Interviewer: How does an antibody grip a patch where lysines and arginines mingle with glutamates and oily methionines? That is the problem on the tRNA-binding domain of the phenylalanine--tRNA ligase beta subunit from Nitratidesulfovibrio vulgaris.

The target is: FDAIEPIVVGHVVSRERHPEADKLSVCKVDVGQGEPLDIVCGAPNVAAGQRVPVALVGTTMPGGMVIKKAKLRGQPSHGMICSERELGLGEDHDGIMVLPESFRIGARLV

The starting antibody Fv is: VH: QITLKESGPTLVKPTQTLTLTCTVSGFLVMVYWINWIRQPPGKALEWLGVILYFSDKLYNAAFMSRLTITKDNSKNQVVLTMNNMDPVDTATYYCARGGGEYNTDIFGYWGQGTLVTVSS VL: DIQMTQSPSSLSASVGDRVTITCKASQDVSDDLAWYQQKPGKAPKLLIYDASNRFTGVPDRFSGSGYGTDFTFTISSLQPEDIATYFCQQGDGDPITFGQGTKLEIK

The predicted pose of the binder on its target:
């Protein structure tokens, strides 16, 4: 049986600045599962139109962190948009990892 | 038993760098987010910042130029570093964990607090 | 920053009294509002979150209500052990901000 949920390709459908927290973005992210997910992101480089790696609720990240549904500054967040460091692919942690647009929405990255 | 404990108490001189370590037990810092909050004598609490995910940090804009929060998952610790301390930074400093499974911005669990005095 | 203004700044009441403390936010914080109790020399203790929900282990005499900018915290029947400072906290805006506190004393 699987102990680890997948990380999937998402498409940032929209990105709005958080109404009350300038450093936060409120994103809607299509992961190929019907309605886009609400995800709150603190990375400076997130933008609408991007392909991004998404850890879904229930995913166990490298190092053992389990992604949970959360409310942050009053906004629901149902996943995490990942950096290279969080995926164990490199040391870059200055922002989220942006994938080529050729990556299929909903495809598993691992 | 959920516990948090700040290092200290600490006396620093103006312009020096403060380093505080929050050591936790009963939960993992890789799972729950740790905030730093301070209380100057006789004044309201001031939220300083939080470390969310490894790459995600939120800092109060009033302190962000001199504030760094890091964590060490293997030691179950979160570290606050604040540069260029001034006598007005004298306060009790707390680390705190979000209390609910959902709302991350409420603080159900607090350390006992540590007094930081900034004086010549 | 969202300013949290409490009223009154202090009050005295008798055991058994109903005590009401208010908190006003300078902008809409929806229901993202918490109440804390703090005794001298101790860390704050969470009583109420999301405006009206009691935290685990908090006695029924403590309650909260409100939405938006105006919030109320109530102790239905004051007990001797309730001597403390009480303060509100919003979590809707960045940074998180706290009220200045209400000192509660028993006559």
């Amino acid at each position: 049986f699987d102990a680890i949920e997948p990380i999937v390709v998402g498409h940032v459908v929209s990105r709005e600045r958080h109404p009350e927290a300038d450093k936060l973005s409120v994103c809607k992210v299509d992961v190929g599962q019907g309605e886009p997910l609400d995800i709150v992101c603190g990375a400076p480089n997130v933008a609408a139109g991007q392909r991004v790696p998404v850890a879904l609720v229930g995913t166990t990240m490298p190092g053992g962190m389990v992604i949970k549904k959360a409310k942050l500054r009053g906004q629901p967040s149902h996943g995490m948009i990942c950096s290279e460091r969080e995926l164990g692919l490199g040391e870059d942690h200055d922002g989220i990892m942006v994938l080529p647009e050729s990556f299929r929405i909903g495809a598993r990255l691992v | 038993q959920i516990t948090l404990k700040e290092s200290g108490p600490t006396l620093v001189k103006p312009t020096q760098t403060l380093t505080l370590t929050c050591t936790v037990s009963g939960f993992l810092v890789m799972v729950y987010w740790i905030n730093w909050i301070r209380q100057p004598p006789g004044k309201a609490l001031e939220w300083l910042g939080v470390i969310l995910y490894f790459s995600d940090k939120l800092y109060n804009a009033a302190f962000m130029s001199r504030l760094t929060i890091t964590k060490d998952n293997s030691k179950n610790q979160v570290v606050l570093t604040m540069n260029n301390m001034d006598p007005v930074d004298t306060a009790t400093y707390y680390c705190a964990r979000g209390g609910g499974e959902y709302n991350t911005d409420i603080f159900g669990y607090w350390g006992q607090g540590t007094l930081v005095t900034v004086s010549s | 920053d969202i300013q949290m203004t409490q009223s009154p700044s202090s009050l005295s009441a008798s055991v058994g009294d109903r005590v009401t403390i208010t908190c006003k936010a300078s902008q809409d914080v929806s229901d993202d509002l918490a109440w804390y109790q703090q005794k001298p020399g101790k860390a704050p203790k969470l009583l109420i979150y999301d405006a009206s929900n009691r935290f685990t282990g908090v006695p029924d005499r403590f309650s909260g209500s409100g939405y938006g900018t105006d919030f109320t915290f109530t102790i239905s029947s004051l007990q001797p052990e309730d001597i403390a400072t009480y303060f509100c906290q919003q979590g809707d805006g960045d940074p998180i901000t706290f009220g200045q506190g209400t000192k509660l004393e028993i006559k």

Designer: Each charge needs water or a partner, while the oily side chains favor burial. The structures and binding effects here are computed estimates that only experiments could confirm. Numbering is sequential along each chain.

Interviewer: Say whether heavy-chain S55D, in CDR-H2, raises binding.

Designer: It doesn't; it lowers predicted binding. Heavy-chain Ser55 rests against target His93, but the mutant has no reliable pose, so contacts cannot explain the drop.

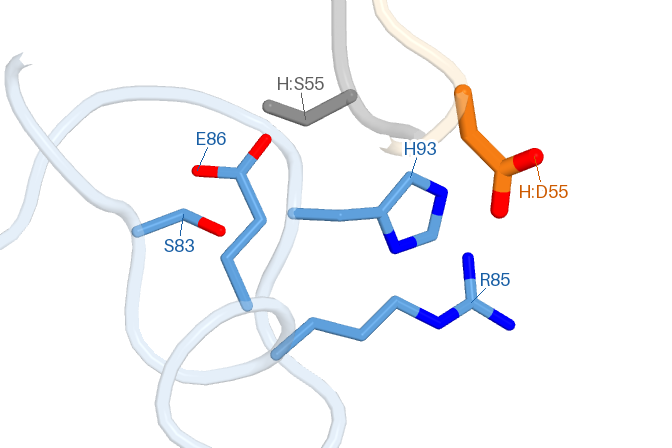
Heavy-chain S55D is overlaid on the earlier pose, with the old side chain gray, the new one orange, and target Arg85, Glu86 and His93 blue. Here and below, any dashes link polar atoms that lie close in one sampled model; the text goes by what most predictions agree on, which may be fewer bonds.

Interviewer: Is the mutant combining heavy-chain Y102K and light-chain D92N a stronger binder?

Designer: No, it's predicted to be far weaker. Heavy-chain Tyr102, in CDR-H3, lies along target Lys69, Ala70 and Lys71, with a backbone hydrogen bond to the last. Light-chain Asp92, in CDR-L3, only grazes the target. The mutant's placement is uncertain. A lysine among lysines may be repelled, but neither mutation can be blamed alone.

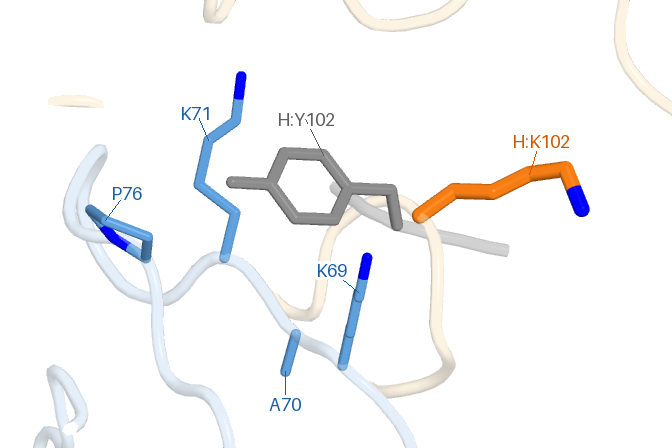
Heavy-chain Y102K is shown with target Lys69, Ala70 and Lys71.

Interviewer: Would heavy-chain Y102G hurt the antibody's grip?

Designer: Yes, it's expected to weaken binding, and no dependable pose emerges. Glycine removes the ring lying against target Lys69 through Lys71 and offers nothing in exchange. It may also loosen the loop.

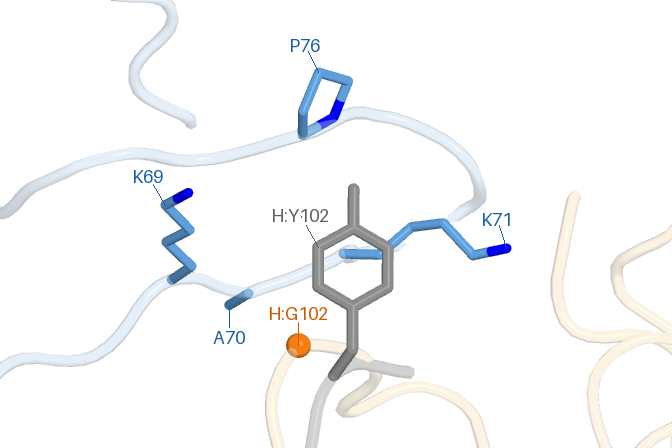
Heavy-chain Y102G appears beside target Lys69, Ala70 and Lys71.

Interviewer: Say whether heavy-chain Y102D raises binding.

Designer: It does in the predictions, making this the best design so far. The aspartate keeps only the contact with target Lys69, and heavy-chain residues 102 to 104 let go of target Lys71. Meanwhile CDR-H1 engages: heavy-chain Met30 meets target Met65, and heavy-chain Val31 and Tyr32 meet target Lys68. Negative charge probably suits this lysine-rich stretch.

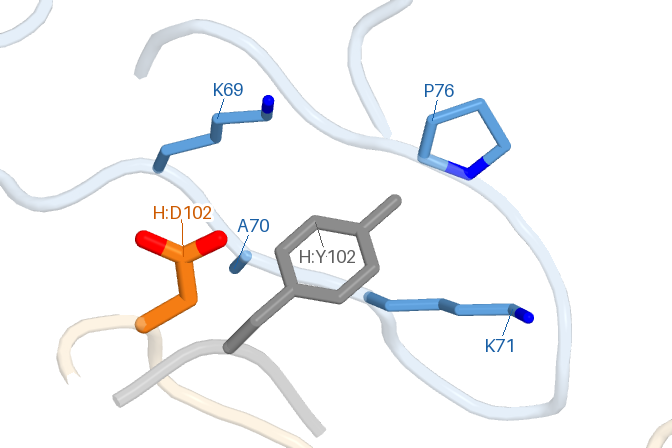
Heavy-chain Y102D is drawn with target Lys69, Ala70 and Lys71.

Interviewer: With Y102D carried forward, is the light-chain D94W mutant a stronger binder?

Designer: No, it's computed to be much weaker. Light-chain Asp94, in CDR-L3, forms a salt bridge with target Arg73, touches target Ala21 and shares a backbone hydrogen bond with target Glu20. The mutant cannot be placed reliably, but tryptophan cannot supply that charge pairing.

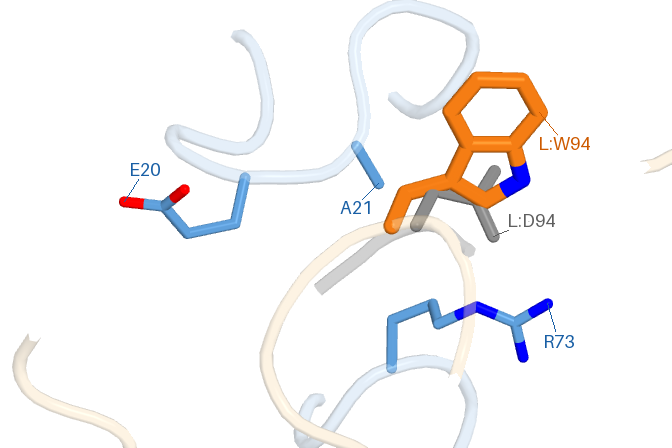
Light-chain D94W is overlaid on the earlier pose near target Glu20, Ala21 and Arg73.

Interviewer: Would heavy-chain D105S, in CDR-H3, hurt the grip?

Designer: Yes, modelled binding weakens sharply. Heavy-chain Asp105 sits against target Leu72 and holds target Arg73 through both a salt bridge and a hydrogen bond to its backbone. Serine manages only a hydrogen bond to that arginine, and light-chain Asp94 loses its bond to target Glu20. The missing charge is the likely cause.

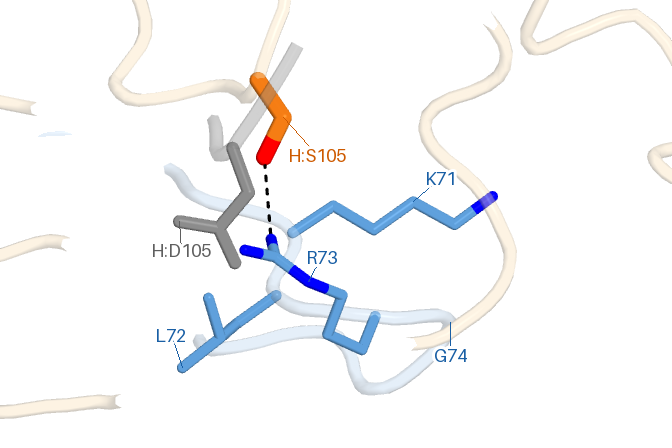
Heavy-chain D105S is shown with target Leu72 and Arg73.

Interviewer: Say whether heavy-chain V31Y, in CDR-H1, raises binding.

Designer: It doesn't; predicted binding falls. Valine touches target Val66 and Lys68, whereas tyrosine reaches target Met61 and Met65 and hydrogen-bonds to the backbone of target Pro62. Heavy-chain Met30, Tyr32 and Phe54 all lose contacts, suggesting that the ring fits at its neighbors' expense.

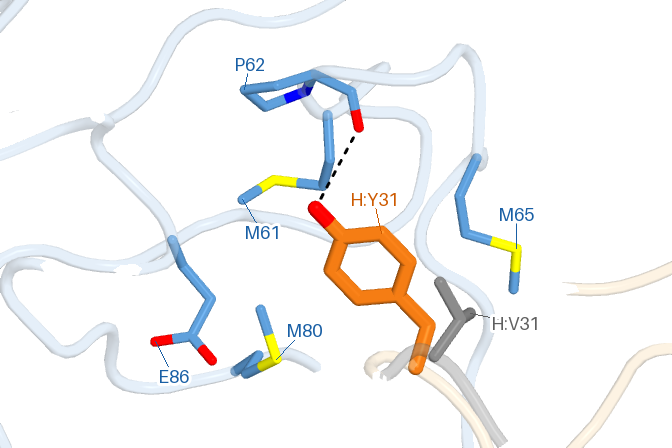
Heavy-chain V31Y appears near target Met61, Pro62 and Met65, with the old binder overlaid on the new pose.

Interviewer: Is the heavy-chain E101Y mutant a stronger binder?

Designer: No, it's predicted to be far weaker. Heavy-chain Glu101, in CDR-H3, hydrogen-bonds through its backbone to target Lys68. Losing an acid near lysines could matter, but without a trustworthy pose that remains an inference.

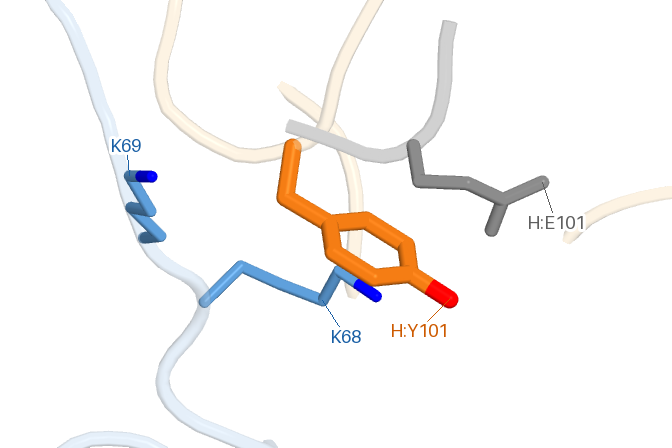
Heavy-chain E101Y is overlaid on the earlier pose beside target Lys68 and Lys69.

Interviewer: Would heavy-chain W33F, in CDR-H1, hurt the grip?

Designer: Yes, it's expected to weaken binding. Tryptophan covers target Ala70 and Leu72, while the smaller phenylalanine just brushes the leucine. CDR-H3 gains backbone bonds to target Lys71, but heavy-chain Tyr53 loses its hold on target Ile67 and Lys68. The broader ring seems to seat this region better.

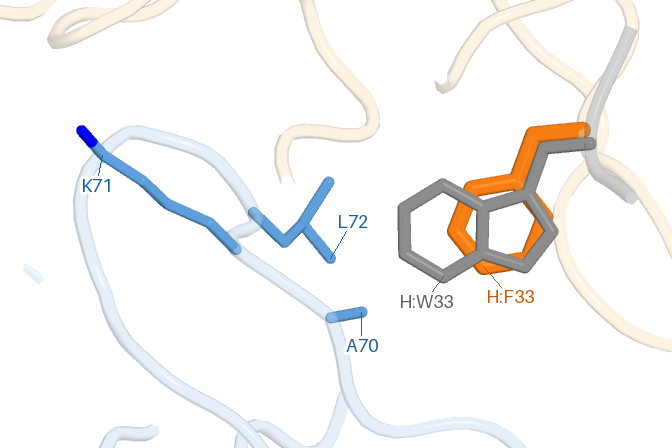
Heavy-chain W33F is drawn with target Ala70, Lys71 and Leu72.

Interviewer: Say whether heavy-chain V31M raises binding.

Designer: It doesn't; computed binding drops steeply. Methionine keeps target Val66 and trades target Lys68 for Met65. Heavy-chain Phe54 comes away from target Met61 and Met65, and heavy-chain Tyr53 loses its bond to the target backbone. As with tyrosine, a longer side chain may disturb nearby packing.

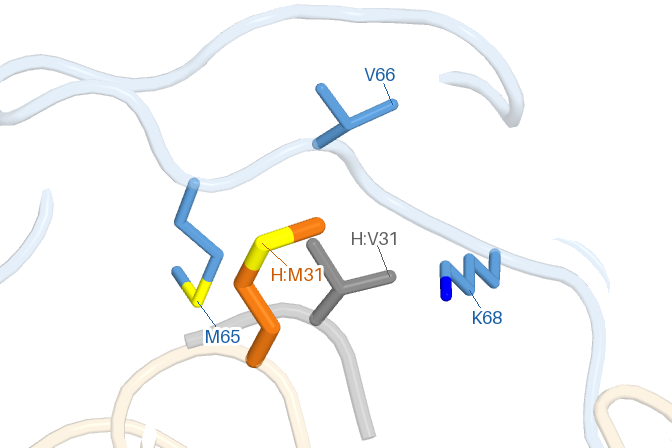
Heavy-chain V31M is shown with target Met65, Val66 and Lys68.

Interviewer: Is the light-chain D94R mutant a stronger binder?

Designer: No, it's modelled as much weaker, with no settled pose. The acid that pairs with target Arg73 becomes another arginine, plausibly turning attraction into repulsion.

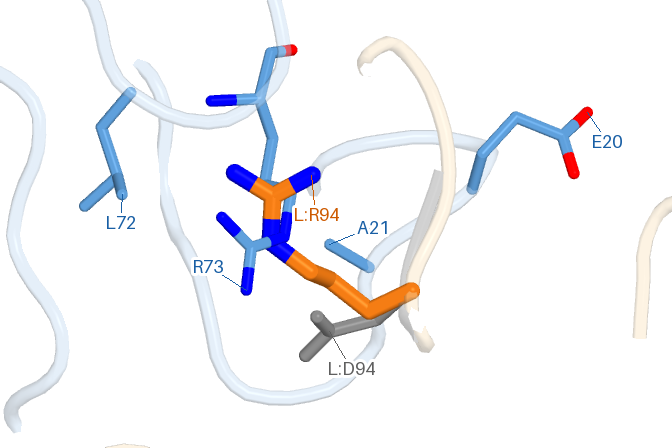
Light-chain D94R is overlaid on the earlier pose near target Glu20 and Arg73.

Interviewer: Would heavy-chain D105E hurt the grip?

Designer: No, predicted binding holds about steady. Glutamate preserves the contact with target Leu72, along with the salt bridge and hydrogen bond to target Arg73. Set beside serine, this suggests that charge matters more than exact length. The best design so far keeps its aspartate.

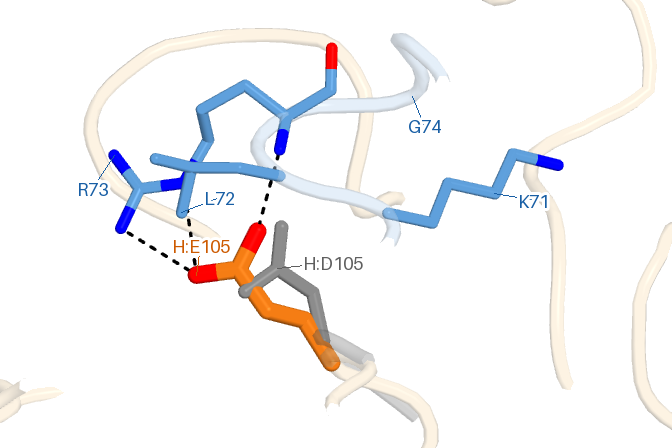
Heavy-chain D105E appears beside target Leu72 and Arg73.

Interviewer: Say whether light-chain D94L raises binding.

Designer: It doesn't; it greatly lowers predicted binding and leaves the pose uncertain. Leucine is nearer aspartate's size than tryptophan or arginine is, so the shared problem is probably the lost salt bridge to target Arg73.

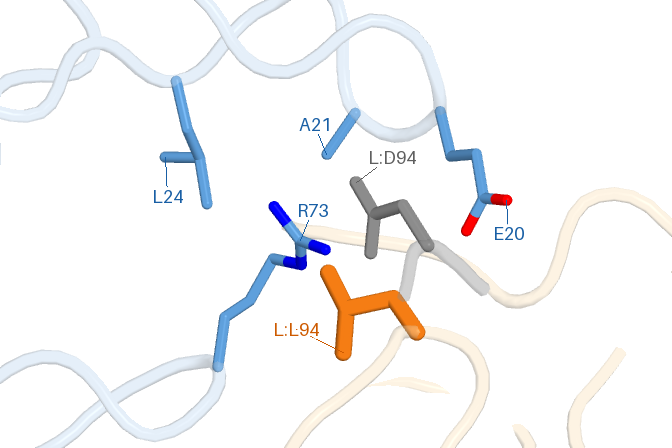
Light-chain D94L is drawn with target Glu20, Ala21 and Arg73.

Interviewer: Does heavy-chain S55D make a stronger binder now that Y102D is present?

Designer: Yes, it's predicted to be stronger, and it becomes the best design so far. Here the serine has no consistent target contact, while aspartate forms a salt bridge with target Arg85. The same mutation sets the starting design back, so Y102D may shift the antibody enough to make this pairing useful.

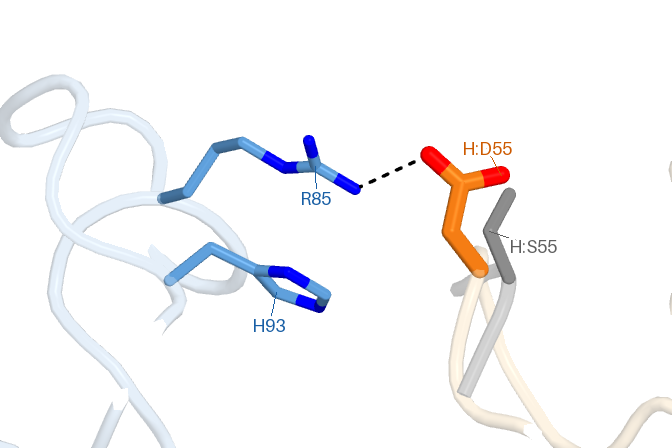
Heavy-chain S55D is shown with target Arg85 and His93.

Interviewer: Keeping both aspartates, would heavy-chain V31N together with light-chain G91R hurt the grip?

Designer: No, the pair is expected to improve it, and both are kept. Heavy-chain Asn31 gives up valine's contact with target Lys68 but stays against target Val66 and hydrogen-bonds to its backbone. Light-chain Arg91, in CDR-L3, retains glycine's backbone bond to target Gly74 and now leans on target Lys71, despite their like charges. Heavy-chain Trp33 and Tyr53 gain packing, while heavy-chain Glu101 loses its bond to target Lys68. Neither mutation can be credited alone.

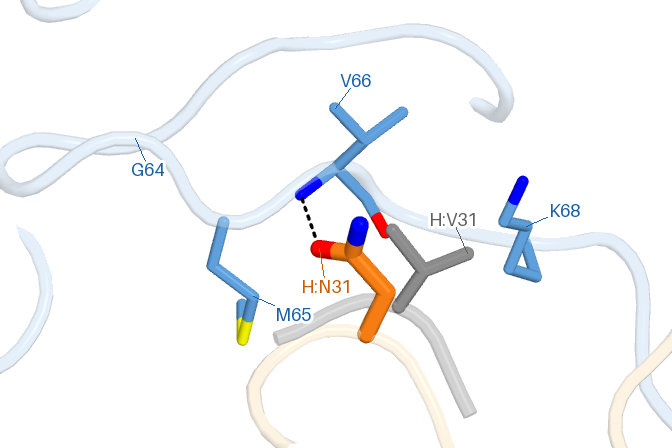
Heavy-chain V31N appears beside target Met65, Val66 and Lys68.

Interviewer: Which design ranks highest overall?

Designer: The one with heavy-chain V31N, S55D and Y102D plus light-chain G91R. It is predicted to bind far better than the start, and its interface is modelled with confidence.

Its sequence is: VH: QITLKESGPTLVKPTQTLTLTCTVSGFLVMNYWINWIRQPPGKALEWLGVILYFDDKLYNAAFMSRLTITKDNSKNQVVLTMNNMDPVDTATYYCARGGGEDNTDIFGYWGQGTLVTVSS VL: DIQMTQSPSSLSASVGDRVTITCKASQDVSDDLAWYQQKPGKAPKLLIYDASNRFTGVPDRFSGSGYGTDFTFTISSLQPEDIATYFCQQRDGDPITFGQGTKLEIK

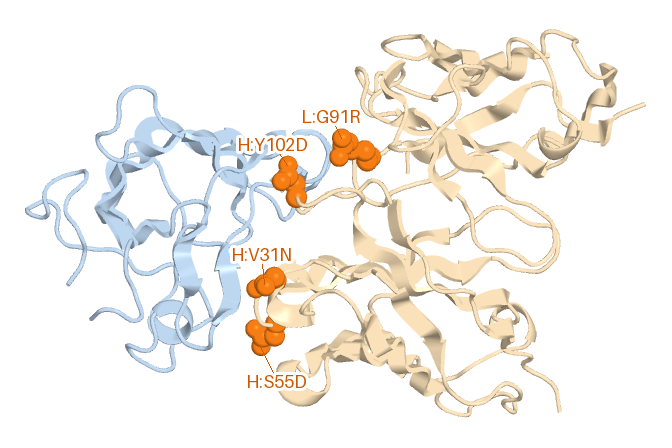
The final complex shows the target in pale blue and the binder in pale orange, with side chains that differ from the start as orange spheres.

Interviewer: What does this target want from a binder?

Designer: The predictions favor acids facing its basic residues. Target Arg73 appears central, held by aspartate at light-chain 94 and either aspartate or glutamate at heavy-chain 105. They also favor heavy-chain Glu101 and Asp102 near the target's lysines and, with Asp102 present, heavy-chain Asp55 opposite target Arg85. Light-chain Asp32 and Asp50 pair with target Lys71, though no mutant tests them.

Aromatic rings cover the oily parts: heavy-chain Trp33 lies on target Leu72, and heavy-chain Tyr53 and Phe54 on the target's methionines. Heavy-chain 31 seems to need something compact, with asparagine favored when accompanied by light-chain Arg91.

The predictions argue against long side chains at heavy-chain 31, a smaller ring at heavy-chain 33, glycine at heavy-chain 102 and, most consistently, removing either acid that holds target Arg73.